# Mutating a minibinder against MrdA, one trial at a time

The surface this binder covers on its target, the bacterial peptidoglycan D,D-transpeptidase MrdA, has two parts. One is a helix near the start of the target chain, lined with leucines and alanines and edged with arginines. The other is a group of strands and loops that offers hydrophobic side chains, an accessible stretch of backbone, and a glutamate and an arginine close together.

The target sequence, which may be only part of the full protein: MANRQALKDLQIRLAERLQLARTEGVAPSWLAVEVGANHYLFSMAQAGEIFPWVSTHPVPYTKSWFLGVANLRGGLFGVVDLESHLTGPAAVPRRAAPNKESMLVTLNASLEVNCALLVDRLAGMRNQKAFTAFAPKLPESPDYFGNRYTDHAGVVWQEIDLQLLAQQSSFLTLGA

The starting design, a minibinder of 66 residues: QRERDLRVLGALSPLVRELLDKNGGEPTAESYIIAQDFVRRNLPESPDMEISLTVRESFEFLRKNQ

Co-folded model of the target and the binder:
Amino acid sequence: MANRQALKDLQIRLAERLQLARTEGVAPSWLAVEVGANHYLFSMAQAGEIFPWVSTHPVPYTKSWFLGVANLRGGLFGVVDLESHLTGPAAVPRRAAPNKESMLVTLNASLEVNCALLVDRLAGMRNQKAFTAFAPKLPESPDYFGNRYTDHAGVVWQEIDLQLLAQQSSFLTLGA
Amino acid sequence: QRERDLRVLGALSPLVRELLDKNGGEPTAESYIIAQDFVRRNLPESPDMEISLTVRESFEFLRKNQ
């Protein structure tokens, strides 16, 4: 009874969410992700699809944060270790495989960059009601960082503009 | 009330369960693609990210409860 009812409740909730998404899309909403010790927000409009980790084919002579290429749905995607890219030269070398909760988040096709970002955990969706405060990005933050939002538990979430990230020369230049 | 949405989501659950069983109880990128294609084929007006999130929630629920 409880297990079957819980499944039915999930199906009803998902059906309601699908119907709402068809009406006006998901603005203003974010996809919440965890990368290392940090919490980031991507616009739902700029993210594409979500997949569990898949091993990559490394490409020689590329930046250490570029994990190589993977076939996702018949398309070829460059896979970026987002933690390594954001950390820069001080990045700790990636240990073996990513953890079991790791996910790949593709950029929306409208951004015209076939890229998947490795994140350590997908923390779900957020809307404006999830946050009690916001502040501008810290002064030395990358150009593609947006506002910082504080949730009800006091956790600070850093917005990343995926369109601006995808346009950065530091992101697009893979050669080492 | 959207009977089609509930029918498709009702059919998604046994598909996800079968995919989990074939892969030792864990989702894979291939199993996500199969489930996402099923939802997209049957609910073609749904945004891709919502399809992805729907599939993820189905996998997470069934993985934790079976």
């Amino acid at each position: 009874m409880a297990n079957r009812q819980a499944l039915k409740d999930l199906q009803i909730r998902l059906a309601e969410r699908l119907q709402l998404a068809r009406t006006e899309g998901v603005a203003p909403s974010w996809l919440a992700v965890e990368v290392g010790a940090n919490h980031y927000l991507f616009s739902m409009a700029q993210a594409g699809e979500i997949f569990p980790w898949v091993s990559t084919h490394p490409v020689p002579y590329t930046k250490s944060w570029f994990l190589g290429v993977a076939n996702l749905r018949g398309g070829l995607f460059g896979v970026v270790d987002l933690e390594s890219h954001l950390t820069g030269p001080a990045a700790v070398p990636r240990r073996a495989a990513p953890n079991k909760e790791s996910m790949l988040v593709t950029l929306n096709a409208s951004l015209e960059v076939n890229c998947a970002l490795l994140v350590d955990r997908l923390a779900g969706m957020r809307n404006q009601k999830a946050f009690t405060a916001f502040a501008p990005k810290l002064p030395e933050s990358p150009d593609y960082f947006g506002n910082r939002y504080t949730d009800h538990a006091g956790v600070v979430w850093q917005e990343i503009d995926l369109q601006l990230l995808a346009q950065q020369s530091s992101f697009l230049t893979l050669g080492a | 009330q959207r009977e089609r949405d509930l029918r498709v989501l009702g059919a998604l659950s046994p598909l996800v369960r079968e995919l989990l069983d074939k892969n030792g109880g864990e989702p894979t990128a291939e199993s996500y693609i199969i489930a996402q294609d099923f939802v997209r084929r049957n609910l073609p007006e749904s945004p891709d990210m919502e399809i992805s999130l729907t599939v993820r929630e189905s996998f997470e629920f069934l993985r934790k409860n079976q």

The binder has three helices. Helix 1 lies along the target helix, helix 2 covers the region around target F51 and R73, and helix 3 reaches both parts of the site. Every structure and every change in binding described here comes from computational prediction, with nothing measured in the lab. Each trial mutates the best design so far, called the incumbent, and is compared with it.

## Trial 1: A29F and T54E

In the variant with A29F and T54E, predicted recognition of the target is far poorer. In the incumbent, binder A29 on helix 2 only grazes target F51, P52 and V54, while binder T54 on helix 3 rests against target L14. The variant cannot be placed on the target with confidence, so there are no new contacts to read.

A phenylalanine may be too large for the alanine's space, and a glutamate would bring a charge up to a leucine. Either mutation could be responsible, and neither is kept.

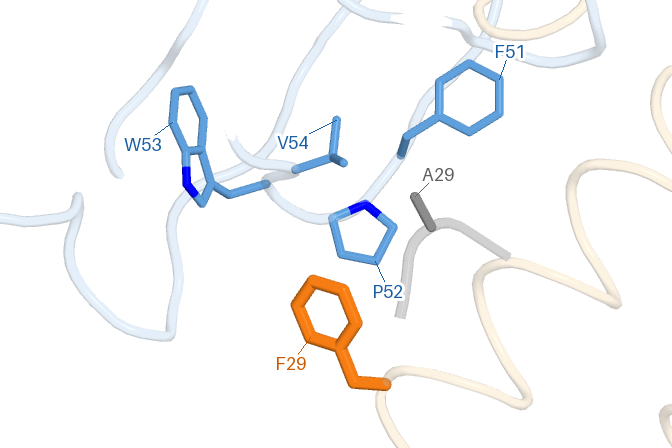
A29F, with the variant laid onto the earlier design's pose, showing the old side chain in gray, the new one in orange, and target F51, P52, W53 and V54 in blue. The close-ups each come from a single predicted structure, whose polar contacts are dashed; the text follows the consensus of the predictions, so the two can differ.

## Trial 2: I33W and S52H

Under I33W and S52H, modelled binding is far worse. Binder I33 on helix 2 normally sits against target F51 and R73. Binder S52 on helix 3 fits against target E49 and I50 and makes a hydrogen bond to the I50 backbone.

No reliable pose emerges for the variant. Both replacements add a ring where the proteins already meet, so crowding is a reasonable guess, though the trial cannot say at which position. The starting design stays.

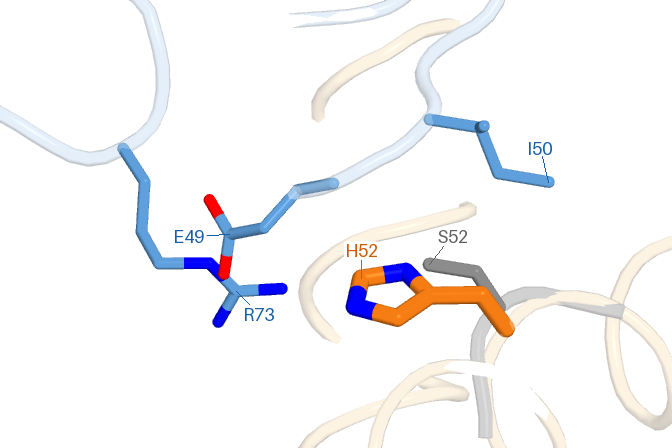
S52H beside target E49, I50 and R73.

## Trial 3: Q36R

Against the incumbent, Q36R is predicted to make a poorer binder. The glutamine, on helix 2, hydrogen-bonds to the backbone of target I50 and to target R73. Arginine gives up those bonds for a salt bridge with target E49, and it lies against R73, positive charge next to positive charge. The salt bridge from binder D37 to R73 also disappears.

The new ion pair apparently does not pay for the polar network it disrupts, and the mutation is dropped.

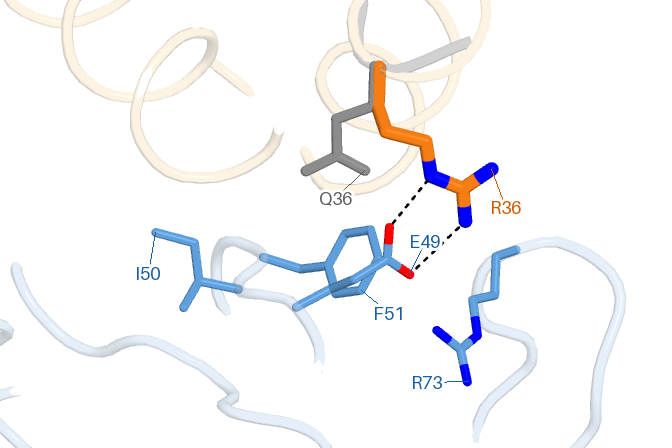
Q36R among target E49, I50, F51 and R73.

## Trial 4: Y32W

The prediction for Y32W is reduced affinity. Binder Y32 on helix 2 lies on a hydrophobic patch made of target I50, F51, P52 and M103, and tryptophan touches the very same residues. The contacts therefore do not explain the loss, although the larger ring may fit the patch less comfortably. Tyrosine stays.

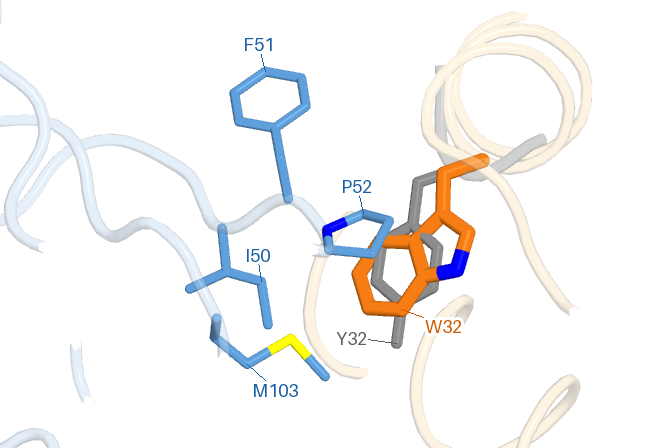
Y32W with target I50, F51, P52 and M103.

## Trial 5: L6F and P27N

The mutant carrying L6F and P27N has its computed binding roughly preserved. Binder L6 on helix 1 touches target I12 and A15, whereas phenylalanine keeps only I12. Binder position 27, in a loop, just brushes target P52 as either proline or asparagine.

A plausible reading is that position 6 accepts another hydrophobic side chain and that position 27 is too peripheral to matter much. With no clear gain, the incumbent is unchanged.

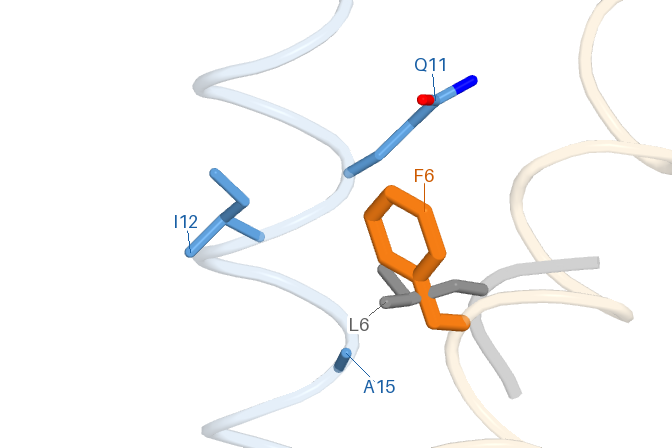
L6F next to target Q11, I12 and A15.

## Trial 6: Q36E

In the Q36E variant, recognition of the target is predicted to be far poorer, and no dependable pose is found. Glutamate has nearly the shape of the glutamine that bonds to target R73 and the I50 backbone, but its charged side chain cannot donate a hydrogen bond. It would also place a negative charge near target E49.

Pairing with R73 might look attractive, but the missing donor and the acidic neighbour probably outweigh it. The mutation is discarded.

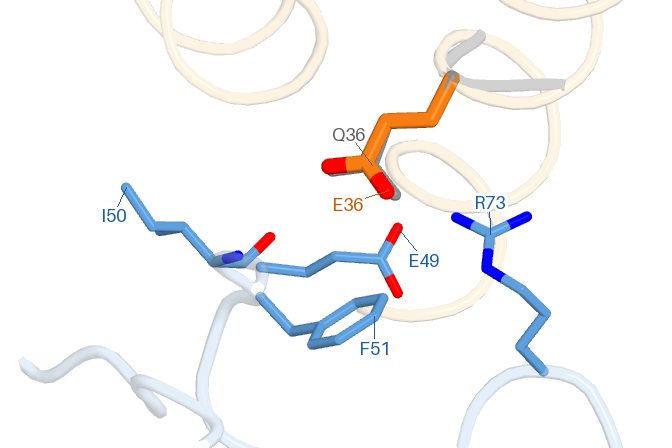
Q36E, with the variant laid onto the earlier design's pose, near target E49, I50, F51 and R73.

## Trial 7: E57W

Compared with the incumbent, E57W is expected to leave a much poorer binder. Binder E57 on helix 3 forms salt bridges with target R13 and R17 while leaning on target L14. The variant's position on the target is too uncertain for its contacts to be described.

Tryptophan could in principle suit the leucine, but it removes the charge that complements the arginines and adds considerable bulk. Either effect may account for the result, and glutamate stays.

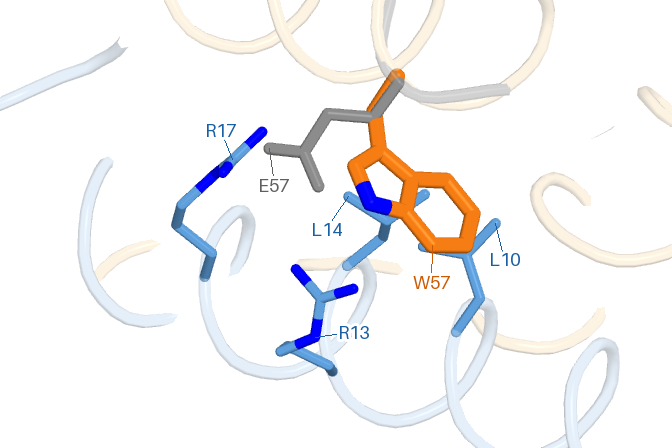
E57W, with the variant laid onto the earlier design's pose, beside target L10, R13, L14 and R17.

## Trial 8: T54I

T54I comes out as affinity-enhancing in the prediction. The threonine on helix 3 touches target L14, and isoleucine keeps that contact while also reaching target L18. The neighbours adjust: binder D5 now meets L18, binder L9 leaves it, binder P47 leaves target A21, and binder E50 loses its salt bridge with target R17.

Isoleucine branches at the same carbon as threonine but is longer and has no hydroxyl. That likely suits this leucine-rich face well enough to offset the losses. T54I is carried forward in the new incumbent.

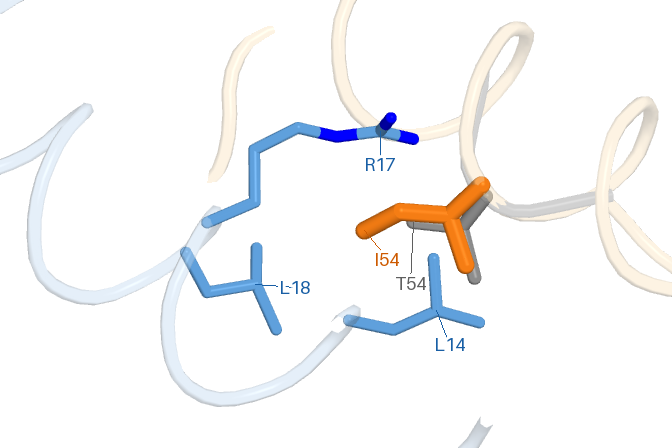
T54I with target L14, R17 and L18.

## Trial 9: Y32T

Mutant Y32T shows diminished binding in the model. Where the binder's tyrosine spans target I50, F51, P52 and M103, threonine reaches only P52. Binder A29 also loses contact with F51, although binder E50 regains its salt bridge with target R17.

The short side chain seems unable to cover the hydrophobic patch as the ring does. The T54I design remains the incumbent.

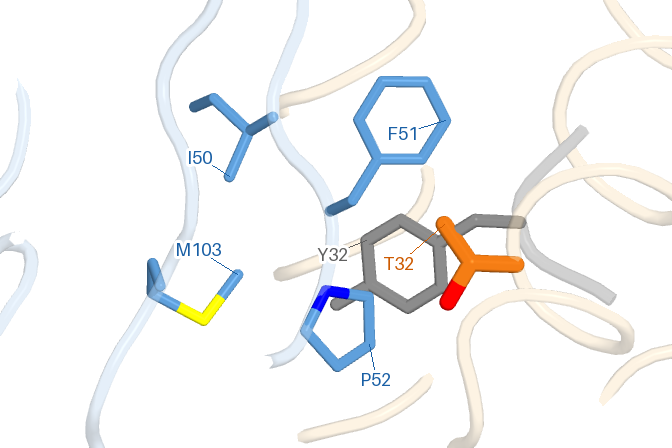
Y32T beside target I50, F51, P52 and M103.

## Trial 10: Y32V

In the Y32V variant, computed recognition is far poorer. Valine likewise holds on to target P52 and loses I50, F51 and M103. Contacts shift along the target helix too: binder Q1 and D5 come away from target R22 and L18 respectively, while binder P47 and E50 pick up target A21 and R17.

The contacts do not clearly explain why valine costs more than threonine. Taken with the tryptophan result, however, they suggest that this patch favors tyrosine's particular size and shape, and that hydrophobicity alone is insufficient. The mutation is not kept.

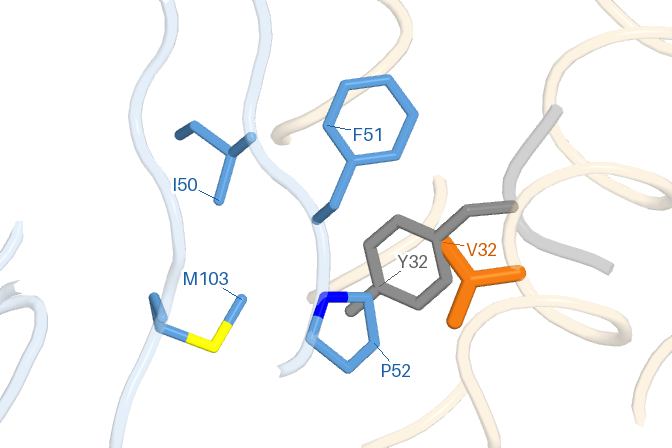
Y32V near target I50, F51, P52 and M103.

## Trial 11: L6T and I33F

Under L6T and I33F, binding is predicted to be worse. On helix 1, threonine loses the leucine's contact with target I12 and scarcely reaches target A15, and binder L9 parts from target Q11. On helix 2, phenylalanine still touches target R73 but loses the isoleucine's contact with target F51. Binder Q36 and D37 both lose their polar links to R73.

New links from binder E50 to target R17 and from binder R56 to the backbone of target L122 do not appear to compensate. The cost cannot be assigned to either mutation, and both are dropped.

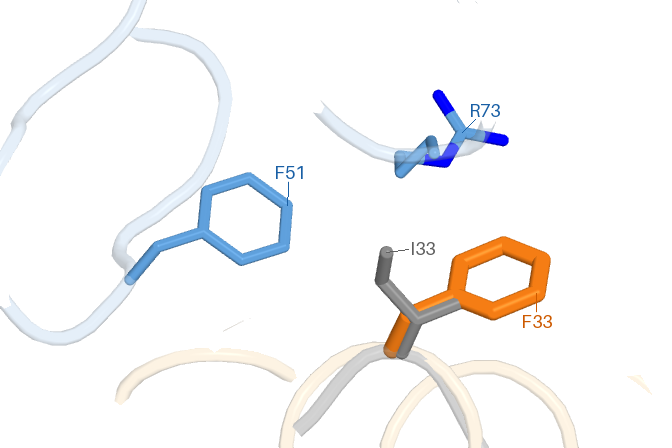
I33F with target F51 and R73.

## Trial 12: S46E

Against the incumbent, S46E is predicted to give a better binder. Binder S46 sits in the loop before helix 3 and, in this incumbent, makes only glancing contact with target L18 and R22. Glutamate lies against L18 and forms a salt bridge with R22. The backbone of binder L53 also gains a hydrogen bond to target R17.

The longer side chain appears to serve two purposes, with its methylene groups meeting the leucine and its charged tip meeting the arginine. S46E joins T54I in the incumbent.

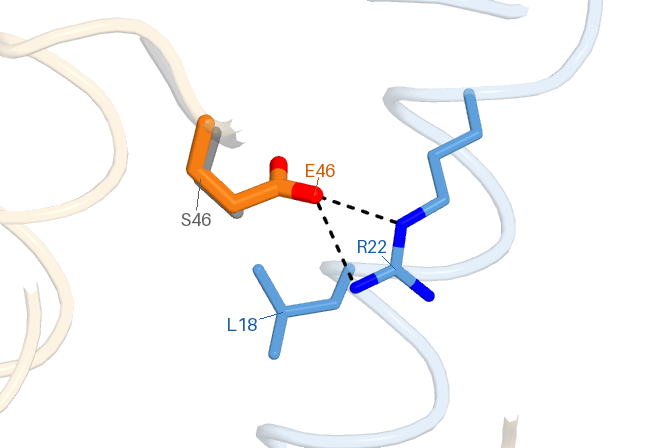
S46E beside target L18 and R22.

## Trial 13: S52D

The prediction marks S52D as strongly affinity-reducing. Aspartate keeps the serine's contact with target I50, including the backbone hydrogen bond, but puts a negative charge close to target E49. Binder Y32 also slips off target I50 and F51, while binder I54 picks up contact with target L14.

Repulsion from E49 is the likely problem, and it may be what disturbs the neighbouring tyrosine. Preserving a hydrogen bond seems to count for little when the charge is mismatched. Serine stays.

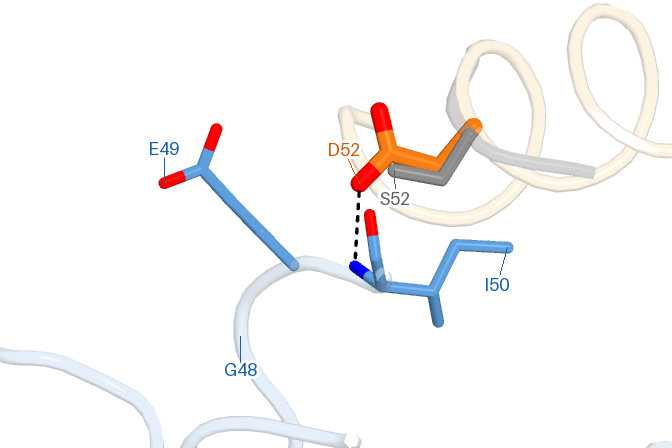
S52D next to target G48, E49 and I50.

## Trial 14: D37W

In mutant D37W, expected binding is greatly diminished. Binder D37 on helix 2 forms a salt bridge with target R73, whereas tryptophan finds no lasting contact with the target. Binder Q36 loses its hydrogen bond to R73 as well, and binder A29 and L53 separate from target F51 and L31 respectively.

Hydrogen bonds appear elsewhere, to the backbone of target L122 and M1, without rescuing the design. The aspartate may help hold R73 in place for its other partners, and it is retained.

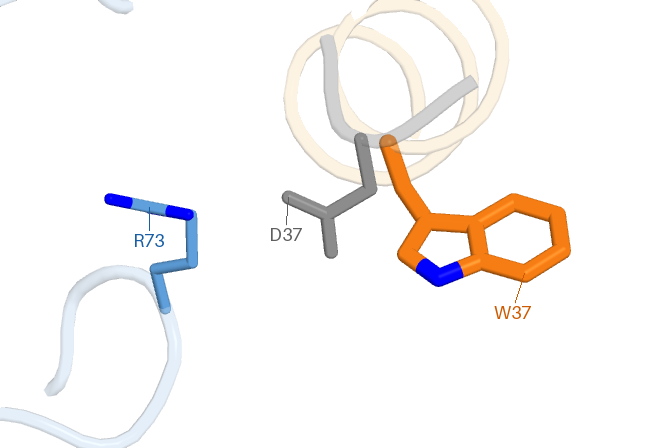
D37W with target R73.

## Trial 15: Q36K and R56Y

In the variant with Q36K and R56Y, predicted recognition of the target is better. Lysine at binder position 36 keeps the hydrogen bond to the target I50 backbone and adds a salt bridge with target E49, which binder R40 gives up. It loses the glutamine's bond to target R73 and sits near that like charge. On helix 3, binder R56 touches target I50 and L122, while the tyrosine replacing it lies against target M103 and L122.

Unlike arginine in trial 3, lysine reaches E49 without sacrificing the backbone bond, and an aromatic ring plausibly suits a methionine and a leucine. Neither mutation is tested alone, so the credit belongs to the pair. Both are carried forward.

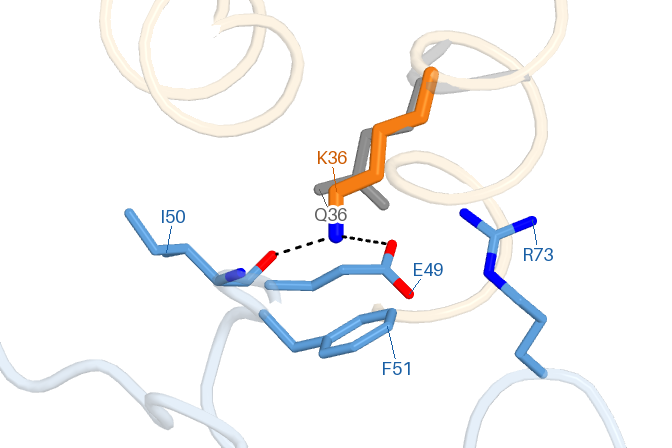
Q36K among target E49, I50, F51 and R73.

## The resulting design

The best design overall carries Q36K, S46E, T54I and R56Y. Its interface is modelled with confidence, and it is predicted to bind far better than the starting design.

Its sequence: QRERDLRVLGALSPLVRELLDKNGGEPTAESYIIAKDFVRRNLPEEPDMEISLIVYESFEFLRKNQ

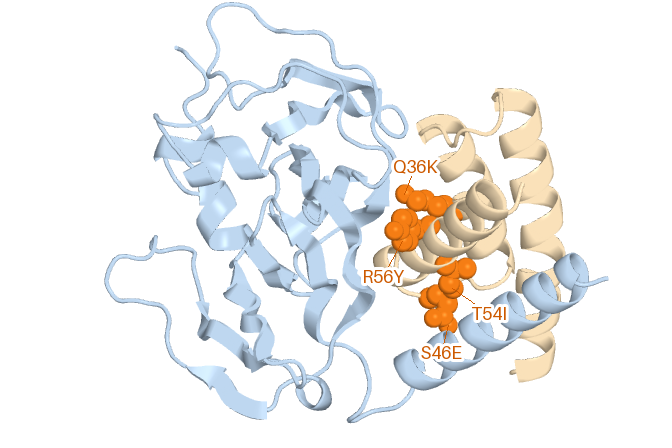
The whole final complex, with the target in pale blue, the binder in pale orange, and the side chains that differ from the start as orange spheres.

## What this target wants from a binder

Along the target helix, the predictions favor hydrophobic side chains facing the leucines and acids facing the arginines. Isoleucine at binder position 54 meets target L18, and glutamates at binder positions 46 and 57 pair with target R22 and R17. Binder D5, L9, S13 and F61 also line this helix, and binder M49 and L53 pack against the strands, although no trial tests these positions.

On the strand side, the predictions favor tyrosine at binder position 32 over both the larger and the smaller replacements tried, a small neutral serine at 52, and an aspartate at 37 to pair with target R73. Binder position 36 appears to need a side chain that can donate a hydrogen bond to the target I50 backbone. Glutamine serves, and lysine together with tyrosine at 56 fares better.

The predictions argue against acids at binder positions 36 and 52, next to target E49, against arginine at 36, and against trading the salt bridges at 37 or 57 for tryptophan. Larger rings at binder positions 29, 33 and 52, threonine at 6 and glutamate at 54 also deserve caution, though each appears only alongside another mutation.